Substitutions in a minibinder against a ParB N-terminal domain-containing protein

The target was a ParB N-terminal domain-containing protein from Methylobacteriaceae.

Target sequence: MRQISTEGLEKPANVNAGAVPMLQWLRIEDLLVDPAYQRPIVGQGRRNVMRIAKAFSWSCFSPVVVSPVEGGKFVIIDGQHRTTAAALIGFDSVPCQVVIASREQQAAAFKAINGITVPISPMALHAAAVVAREPWAIDTADICLRAEVELLRYPLPVERQRAGQTMAVGAITQCLKRFGPDTLITALQCVTQTVNNIPGALTSRMIRALCEVLHSNPYWRESGLALLEAFDTIELAAIQTRAAMYAGTMRISQVDSIRDQIRAELNRLLPTPEVEISMHSPPGSTRQMSALSERH

Starting binder sequence: KIVVNGIFESDDGSYEFEIEFDEFDFDLDDMDDIFELLMQAASEYLRRRPPNDRFRFGDDDIFRFNLRDNEYVFPIGDDDDDR

Here is the predicted structure of the unmutated complex.
């Protein structure tokens, strides 16, 4: 065994560590389930609770993820089954990770804790912020509802995901701020309203790339059903795979690679109209009418 | 390059694995990227399993990852609401 040493390591500048979760034991009677976010315990859920209870061990018990609500109570974000199992076998309290939606509140609450730090996922932060009625979280949730996107509350590999689910809370929040609601909803619909609506399709990189494509070209963004029909012929999963294969070799980010490939497809499928087609003839135009026949 | 060290824990054993990613692909100061990276590492491991077992999980199956001196633990069991 050895002590930690930072010898020979360069200290990063301007580190933002984010909020540190508050770890504490909470009484189960103070833990609430929000039916908007947690299914009732039926069927497989009942079997899972009984399995946990029969083989109960604190060494296998992950802290229950909770967020404060009015009246000194807490809502469960993740851990309903293991909490129910603990209650069933007679425990009054469970170890909890308290997630606070505001970074200022988290910093103040943490001062009293000398506990272990567990990184909080962006999904858990968003779920807590919705319960706290934070405007940014409500706005992103409303956008996702309108686009038929489900924000996951905890990480899942693609093998456990369904079509329309995403972990990309940060990308959605940032794209809403950068590009506005209409561009973001349209970008999400290019996935959820097309044959591309498969598990794992809505990655941070894909969402950012789609938003950049649509932001840069109003003709595509405003094409309505024609845009969705174009995306029924574009295989986004293949584009993302190629972007991952070429990122280091071409010295281009995956986002930029995905963006450029989608632009190439849309230039072919939805070519921007020429000026002579619009009945406006700009001075000195040299464009040819033959461009109208390239489709054949 | 980014090296992700993982362990898949199940009833029948503990299986260590290592996945490499291009550092241009992920911003490790972005938590979206960290969790997407870890879930891609989980998926990469799962694709290495025999086809009959790729989508089969025991109730207590867990991924553990070490990345930048943090440990991440993800239950992966058959109950998608909770473990």
């Amino acid at each position: 065994m050895r002590q930690i040493s930072t010898e020979g390591l360069e200290k990063p500048a301007n580190v933002n560590a984010g909020a540190v979760p508050m770890l504490q034991w909470l009484r189960i009677e103070d833990l609430l389930v929000d039916p908007a976010y947690q299914r009732p315990i039926v069927g497989q859920g009942r079997r899972n609770v009984m399995r946990i209870a029969k083989a109960f061990s604190w060494s296998c018990f992950s802290p229950v993820v909770v967020s404060p609500v009015e009246g000194g109570k807490f809502v469960i974000i993740d851990g309903q089954h293991r909490t129910t199992a603990a209650a069933l076998i007679g425990f009054d309290s469970v170890p909890c990770q308290v997630v606070i939606a505001s970074r200022e509140q988290q910093a103040a609450a943490f001062k009293a804790i000398n506990g272990i730090t567990v990184p909080i996922s962006p999904m858990a932060l968003h779920a807590a912020a919705v319960v706290a009625r934070e405007p940014w979280a409500i706005d992103t949730a409303d956008i996702c509802l309108r686009a038929e996107v489900e924000l996951l509350r905890y990480p899942l590999p693609v093998e456990r995901q369904r079509a329309g689910q995403t972990m990309a809370v940060g990308a959605i929040t940032q794209c809403l701020k950068r590009f506005g609601p209409d561009t973001l909803i349209t970008a999400l619909q290019c996935v959820t309203q097309t044959v591309n609506n498969i598990p794992g399709a809505l990655t941070s990189r894909m969402i950012r790339a789609l938003c950049e494509v649509l932001h840069s070209n109003p003709y595509w963004r405003e094409s309505g059903l024609a845009l969705l029909e174009a995306f029924d012929t574009i295989e986004l999963a293949a584009i993302q795979t190629r972007a991952a294969m070429y990122a280091g070799t071409m010295r281009i980010s995956q986002v930029d690679s995905i963006r450029d490939q989608i632009r190439a497809e849309l230039n072919r499928l939805l070519p921007t109209p020429e000026v002579e087609i619009s009945m406006h003839s700009p001075p000195g135009s040299t464009r040819q009418m033959s461009a109208l026949s390239e489709r054949h | 390059k980014i090296v992700v060290n993982g362990i898949f824990e199940s009833d029948d054993g503990s299986y260590e694995f290592e996945i490499e990613f291009d550092e241009f692909d992920f911003d490790l100061d972005d938590m979206d990227d960290i969790f997407e990276l870890l879930m891609q590492a989980a998926s990469e491991y799962l694709r290495r399993r025999p086809p009959n077992d790729r989508f089969r999980f025991g109730d207590d199956d867990i991924f553990r990852f070490n990345l930048r001196d943090n440990e991440y633990v993800f239950p992966i069991g058959d109950d998608d609401d909770d473990r």

All structures here were computed, so every effect on binding is a prediction rather than a measurement.

Step 1 made the substitutions F24T/I76Y/D79H in the binder's loops. F24 had grazed the target's G248, I76 had rested on target P157 and R160, and D79 had made only glancing contacts. The predicted effect was weaker binding, so the starting design remained the incumbent. H79 reached target Y154 and L156, T24 met target A247, and Y76 kept the old packing without the backbone hydrogen bond to R160. The binder also shifted, pulling its L46 and F55 off target E159, which may have outweighed the gains.

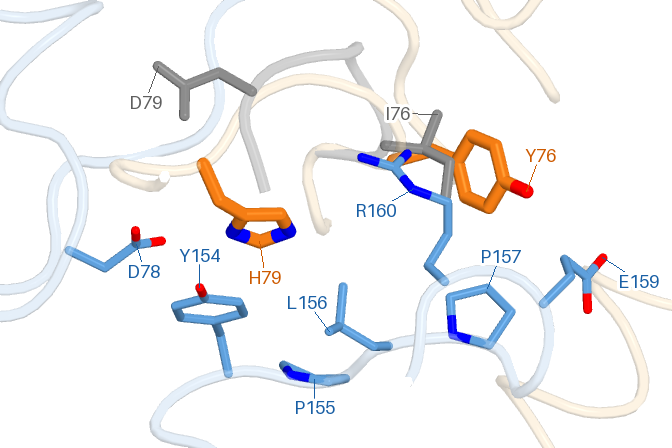
D79H and I76Y near target Y154, L156, P157 and R160, with the old binder laid onto the new pose, old side chains in gray, new ones in orange and target residues in blue. Only one of the repeated predictions is pictured each time, with dashes for its possible hydrogen bonds; some don't hold up in repeat predictions, and the text doesn't count them.

Step 2 tried D25E/D33E/F35Y. The binder's loop residue D25 had hydrogen-bonded to target Q254. In its first helix, D33 had brushed target S204, and F35 had lain against target S121, P122, M123 and P155. The predicted call was better, and this became the incumbent. E33 formed a salt bridge with target R205, E25 made backbone hydrogen bonds to R205 and Q254, and Y35 kept the same neighbors. Glutamate's extra reach toward the arginine plausibly helped, though no substitution was tested alone.

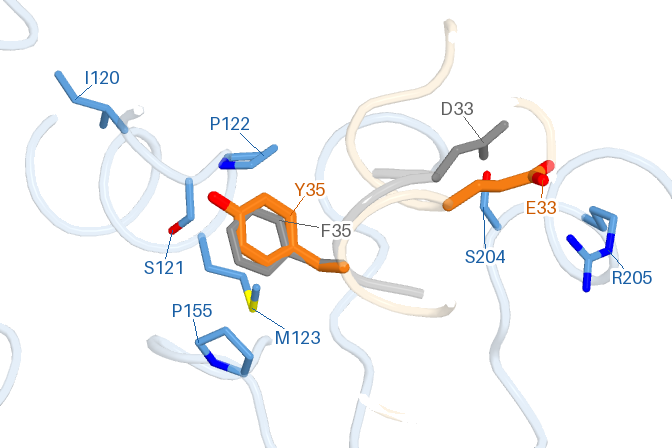
F35Y and D33E beside target S121, P122, M123, P155 and R205.

Step 3 introduced E36T/I76M/D81I. The binder's helical E36 had touched target T203 and hydrogen-bonded to the S204 backbone, I76 had contacted target P157, and D81 in the tail had paired with target R39. The mutant was expected to bind less avidly than the incumbent and was dropped. T36 only grazed target M167, M76 stayed on P157, and I81 traded the salt bridge for contact with target L156. Losing both acidic contacts probably cost more than the new packing returned.

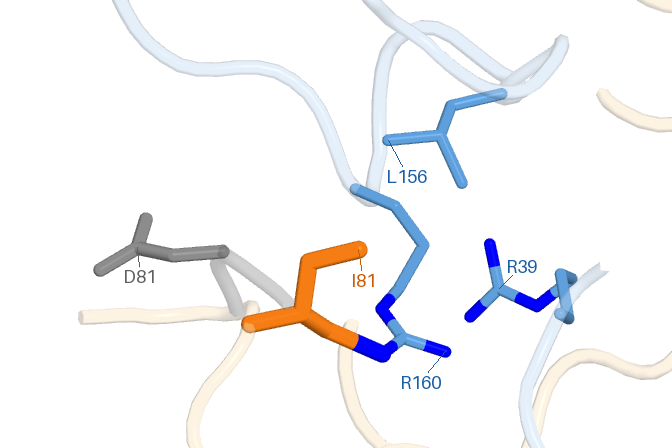
D81I near target R39, L156 and R160, with the old binder laid onto the new pose.

Step 4 made the single substitution D32L in the binder's first helix. D32 had hydrogen-bonded to the backbone of target V169, G170 and A171 and formed a salt bridge with R208. With leucine there, the binder was predicted to grip far more loosely than the incumbent. No reliable bound arrangement emerged. A small carboxylate suits the exposed backbone amides at the start of a helix, and leucine presumably failed because it could neither accept their hydrogen bonds nor pair with the arginine.

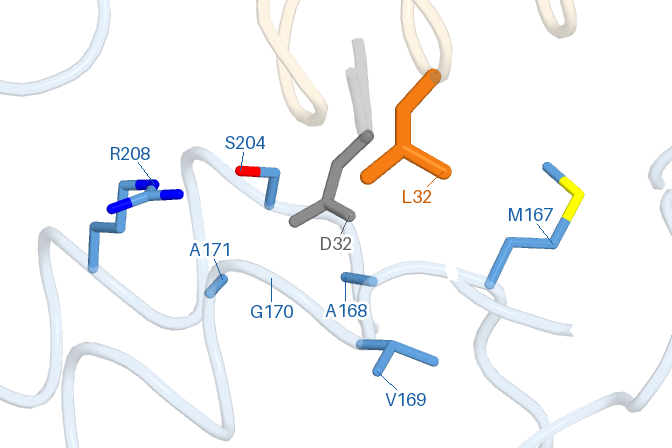
D32L near target V169, G170, A171 and R208, with the variant laid onto the earlier design's pose.

Step 5 combined D30Y/M31W/E33Q around the start of the same binder helix. D30 had engaged target S204 and R208, M31 had leaned on target P122, and E33 had paired with target R205. These substitutions were predicted to make a much looser binder. Y30 found no lasting partner, W31 moved to target P119, and Q33 only skimmed S204 and R205. Removing two negative charges beside the target's arginines was a plausible cause, although the bulky tryptophan could also have displaced the binder.

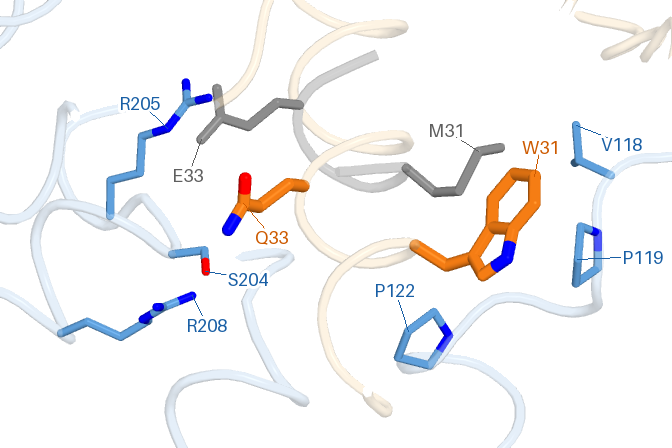
M31W and E33Q with target P119, P122, S204 and R205.

Step 6 tested F24H/E33Q/M39W. The binder's F24 had covered target A247 and G248, E33 had held target R205, and the helical M39 had nestled among target P155, L156, P157 and M167. The computed result was a far poorer binder than the incumbent. H24 touched target A247 and R251, Q33 lost the salt bridge, and W39 kept methionine's neighbors, but the binder moved and its R47 parted from target E159. Either the lost charge or a rigid ring replacing a flexible chain could have been responsible.

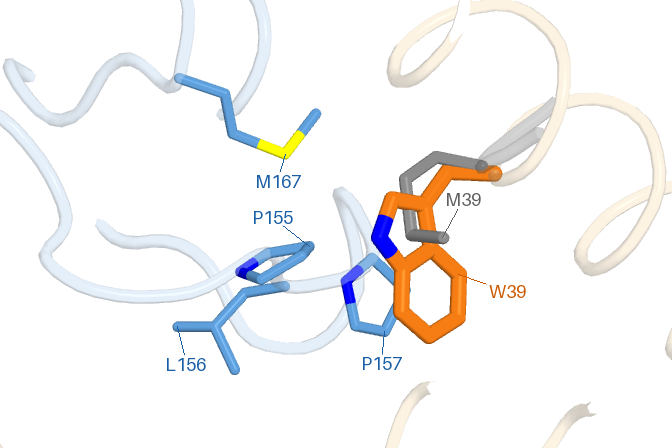
M39W among target P155, L156, P157 and M167, with the old binder laid onto the new pose.

Step 7 made Y35N/F55Y/R83V. The binder's Y35 had spanned target S121 to M123 and P155, its loop residue F55 had touched target E159, and its terminal R83 had formed a salt bridge with target D78. The expected effect was much weaker binding. N35 retained only P155, Y55 still met E159, and V83 had no stable contact. A small polar amide probably covered the proline-rich patch poorly, though the loss at the tail may have contributed.

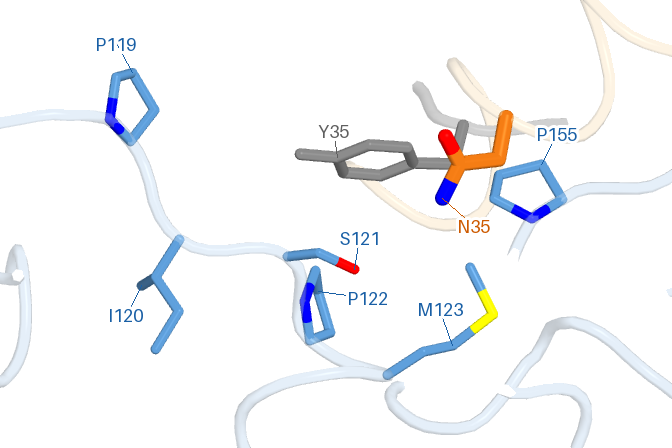
Y35N facing target S121, P122, M123 and P155.

Step 8 placed D22G/F24S/F26Y in one binder loop. D22 had lacked a steady partner, F24 had rested on target A247 and G248, and F26 had brushed target R205 and Q254. The predicted call was no real difference, and the incumbent stayed. S24 preserved the A247 contact and a backbone hydrogen bond to Q254, while G22 and Y26 remained as peripheral as their predecessors. This suggested that position 24 could do without a ring, at least in this combination.

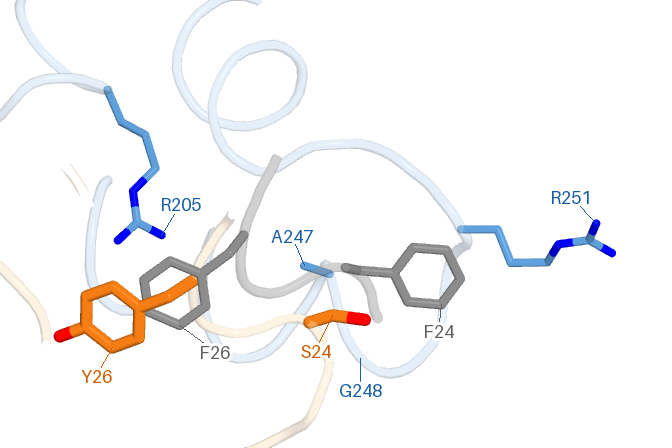
F24S and F26Y near target R205, A247 and G248.

Step 9 tried F24I/Y35W/E71Q. The binder's F24 had sat on target A247 and G248, Y35 had covered the patch around target P122, and E71 in the fourth strand had grazed target P119. The mutant was expected to bind far less avidly than the incumbent. It could not be placed on the target with confidence, so its contacts were unknown. Tryptophan may have been too large for position 35, but the other substitutions could not be cleared.

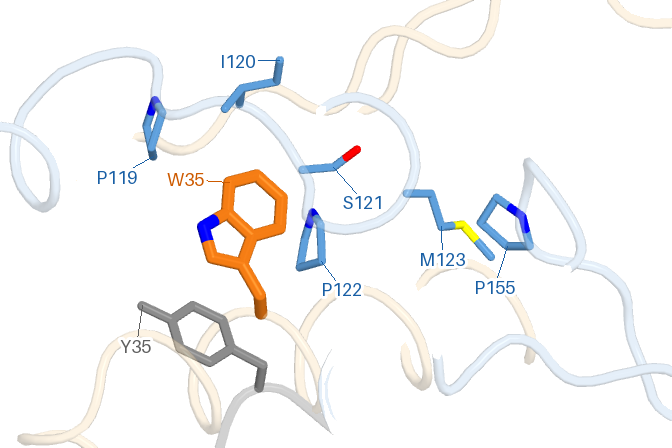
Y35W with target S121, P122, M123 and P155.

Step 10 introduced E25P/F57Y/D59N in the binder's loops. E25 had made backbone hydrogen bonds to target R205 and Q254, F57 had lain against target R160, and D59 had paired with target R51. Once these were made, the modeled grip was looser than the incumbent's. Y57 gained a hydrogen bond to R160, but P25 exchanged its bonds for contact with target A247, and N59 lost its partner. Proline, with its constrained backbone and missing amide hydrogen, may have disturbed the loop.

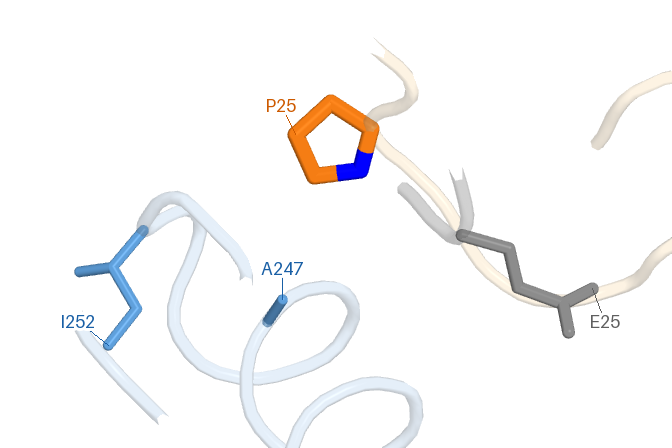
E25P near target A247 and I252, with the old binder laid onto the new pose.

Step 11 combined D60G/N70Q/F74V. The binder's loop residue D60 had touched target C60. In its fourth strand, N70 had rested on target P119 and F74 had held no consistent contact. The set was predicted to make a tighter binder and became the incumbent. In a shifted pose, V74 settled on target P155, Q70 stayed on P119, and G60 had no steady partner. The compact, strand-favoring valine may have seated the binder better, but the contacts did not single out a cause.

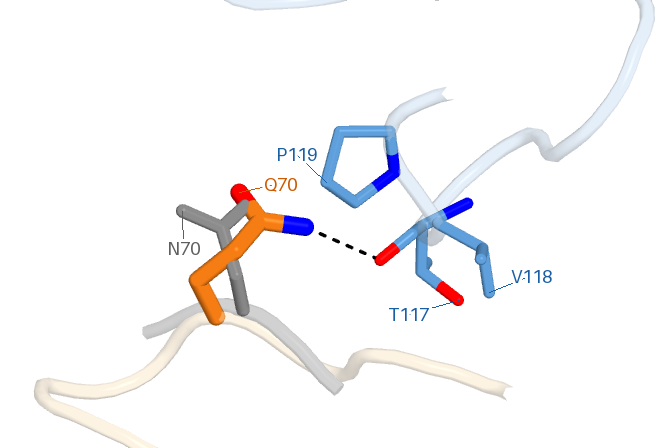
N70Q beside target T117, V118 and P119.

Step 12 tested E33D/V74F/D78F. The binder's E33 and D78 had formed salt bridges with target R205 and R160 respectively, and V74 had touched target P155. This was expected to be a much poorer binder than the incumbent. D33 scarcely reached R205, F78 lay against target Y154, and F74 still met P155. The loss of both salt bridges was the simplest explanation, consistent with length mattering as well as charge at position 33.

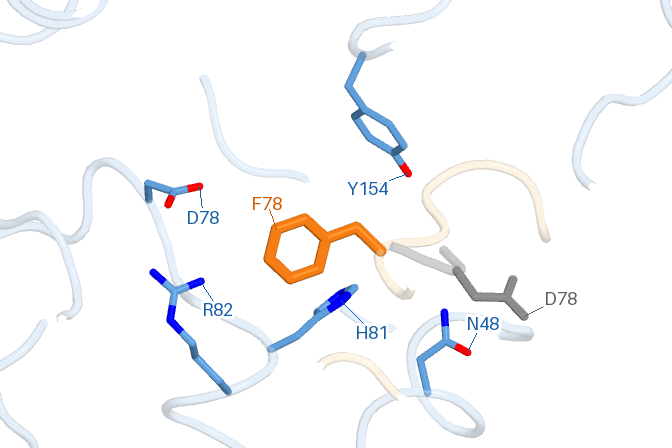
Binder substitution D78F near target H81, R82 and Y154, with the old binder laid onto the new pose.

Step 13 made F26N/Y35V/E36Q. The binder's F26 had skimmed target R205 and Q254, Y35 had covered the target's P122 patch, and E36 had bonded to the backbone of target S204. The predicted effect was far weaker binding. V35 touched target P155 and M167 but left S121 through M123, Q36 lost the hydrogen bond, and N26 stayed marginal. As in steps 3 and 7, removing the acid at 36 or the ring at 35 seemed costly, though their shares could not be separated.

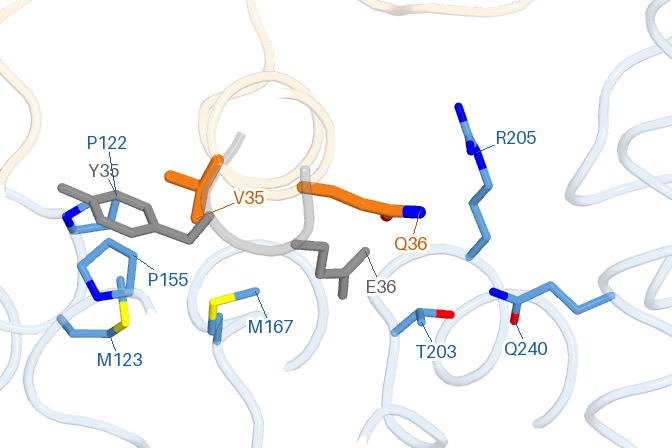
Y35V and E36Q with target P122, M123, P155, M167 and T203.

Step 14 tried F26Y alone, at a binder loop position that had only brushed target R205 and Q254. The predicted call was better, and the variant became the incumbent. The pose shifted, yet Y26 itself merely grazed R205, so the contacts did not explain the gain. The same substitution had been part of the neutral step 8, where its companions or the earlier background may have masked a benefit.

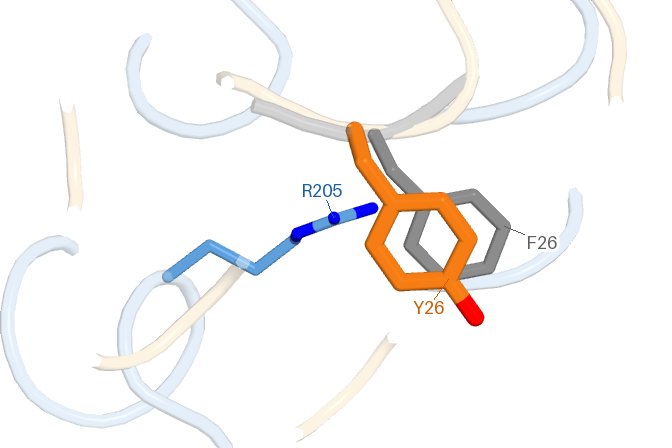
F26Y beside target R205.

Step 15 introduced F24S/M31E/I76W. The binder's F24 had lain on target A247 and G248, M31 had contacted target P122, and I76 had just reached target P155. The mutant was expected to bind much less avidly than the incumbent. S24 kept only its backbone bond to target Q254, E31 remained on P122, and W76 pressed against target P157 and R160, while binder R47 and F55 lost hold of target E159. Since F24S had been tolerated in step 8, a charge against proline or crowding by tryptophan seemed the likelier cause.

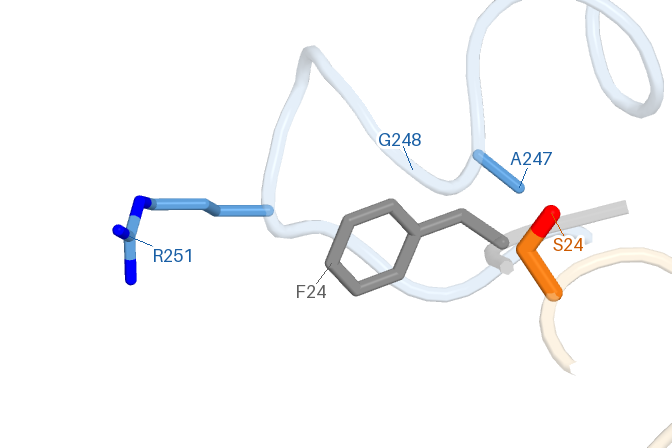
F24S near target A247, G248 and R251.

Step 16 combined F55M/F57L/D80E in the binder's loops. F55 had rested on target E159 and R160 and made a backbone hydrogen bond to R160, F57 had also touched that arginine, and D80 had grazed target Y154. With these in place, the binder was predicted to grip more loosely than the incumbent. M55 lost steady contact, L57 met target P157 and made its own backbone bond to R160, and E80 stayed peripheral. The leucine's contacts apparently did not make up for the missing rings.

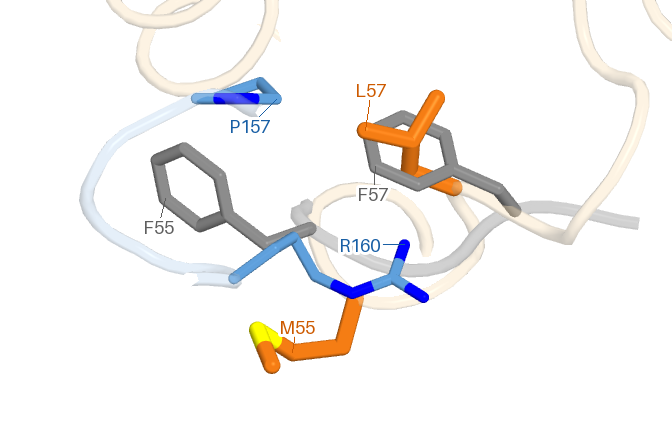
F57L and F55M near target P157 and R160, with the old binder laid onto the new pose.

Step 17 isolated F55M, replacing the binder ring that had lain against target E159 and R160. It was predicted to be a poorer binder than the incumbent, which was retained. The pose moved, and M55 made only faint contact with R160. A flat ring probably fitted along these long target side chains better than a flexible methionine, and this substitution could have accounted for much of the loss in step 16.

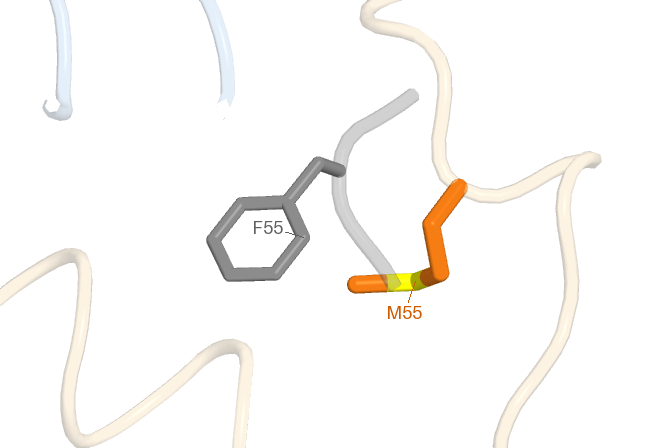
F55M, with the old binder laid onto the new pose and no target residue close enough to be drawn.

The best design was the incumbent from step 14, which carried D25E/F26Y/D33E/F35Y/D60G/N70Q/F74V. It was predicted to bind far better than the starting design, and its interface was modeled with confidence.

Final binder sequence: KIVVNGIFESDDGSYEFEIEFDEFEYDLDDMDEIYELLMQAASEYLRRRPPNDRFRFGDGDIFRFNLRDQEYVVPIGDDDDDR

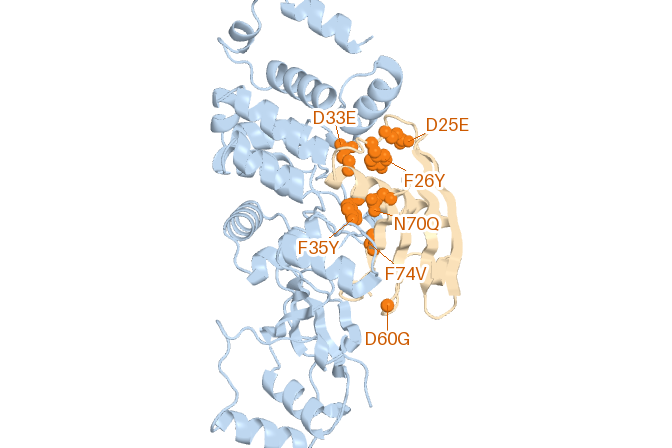
The whole final complex, with the target in pale blue, the binder in pale orange and side chains that differ from the start as orange spheres.

The predictions favored a binder whose first helix and preceding loop presented acids to the target. The clearest case was binder D32, against the backbone of target G170 and A171. Evidence from combined substitutions also supported D30 near target R208, E33 reaching target R205, and E36 at the backbone of target S204. Beside these acids, the preferred designs covered the target's P122 and P155 to P157 surfaces with methionines at binder positions 31 and 39 and a single aromatic ring at 35.

Outside the helix, the predictions favored phenylalanine at binder position 55 against target E159 and R160, and tyrosine at 26 for reasons the contacts left open. The binder's Q70, Y72, V73 and V74 lay along target T117 to P119 and P155, while its backbone at 24 and 25 held target Q254. Leucine at 32 and methionine at 55 were each unfavorable alone. With less certainty, because they came in groups, the predictions also argued against neutralizing or shortening the interface acids, shrinking position 35, putting proline at 25 or a charge at 31, and placing tryptophan at 31, 35, 39 or 76.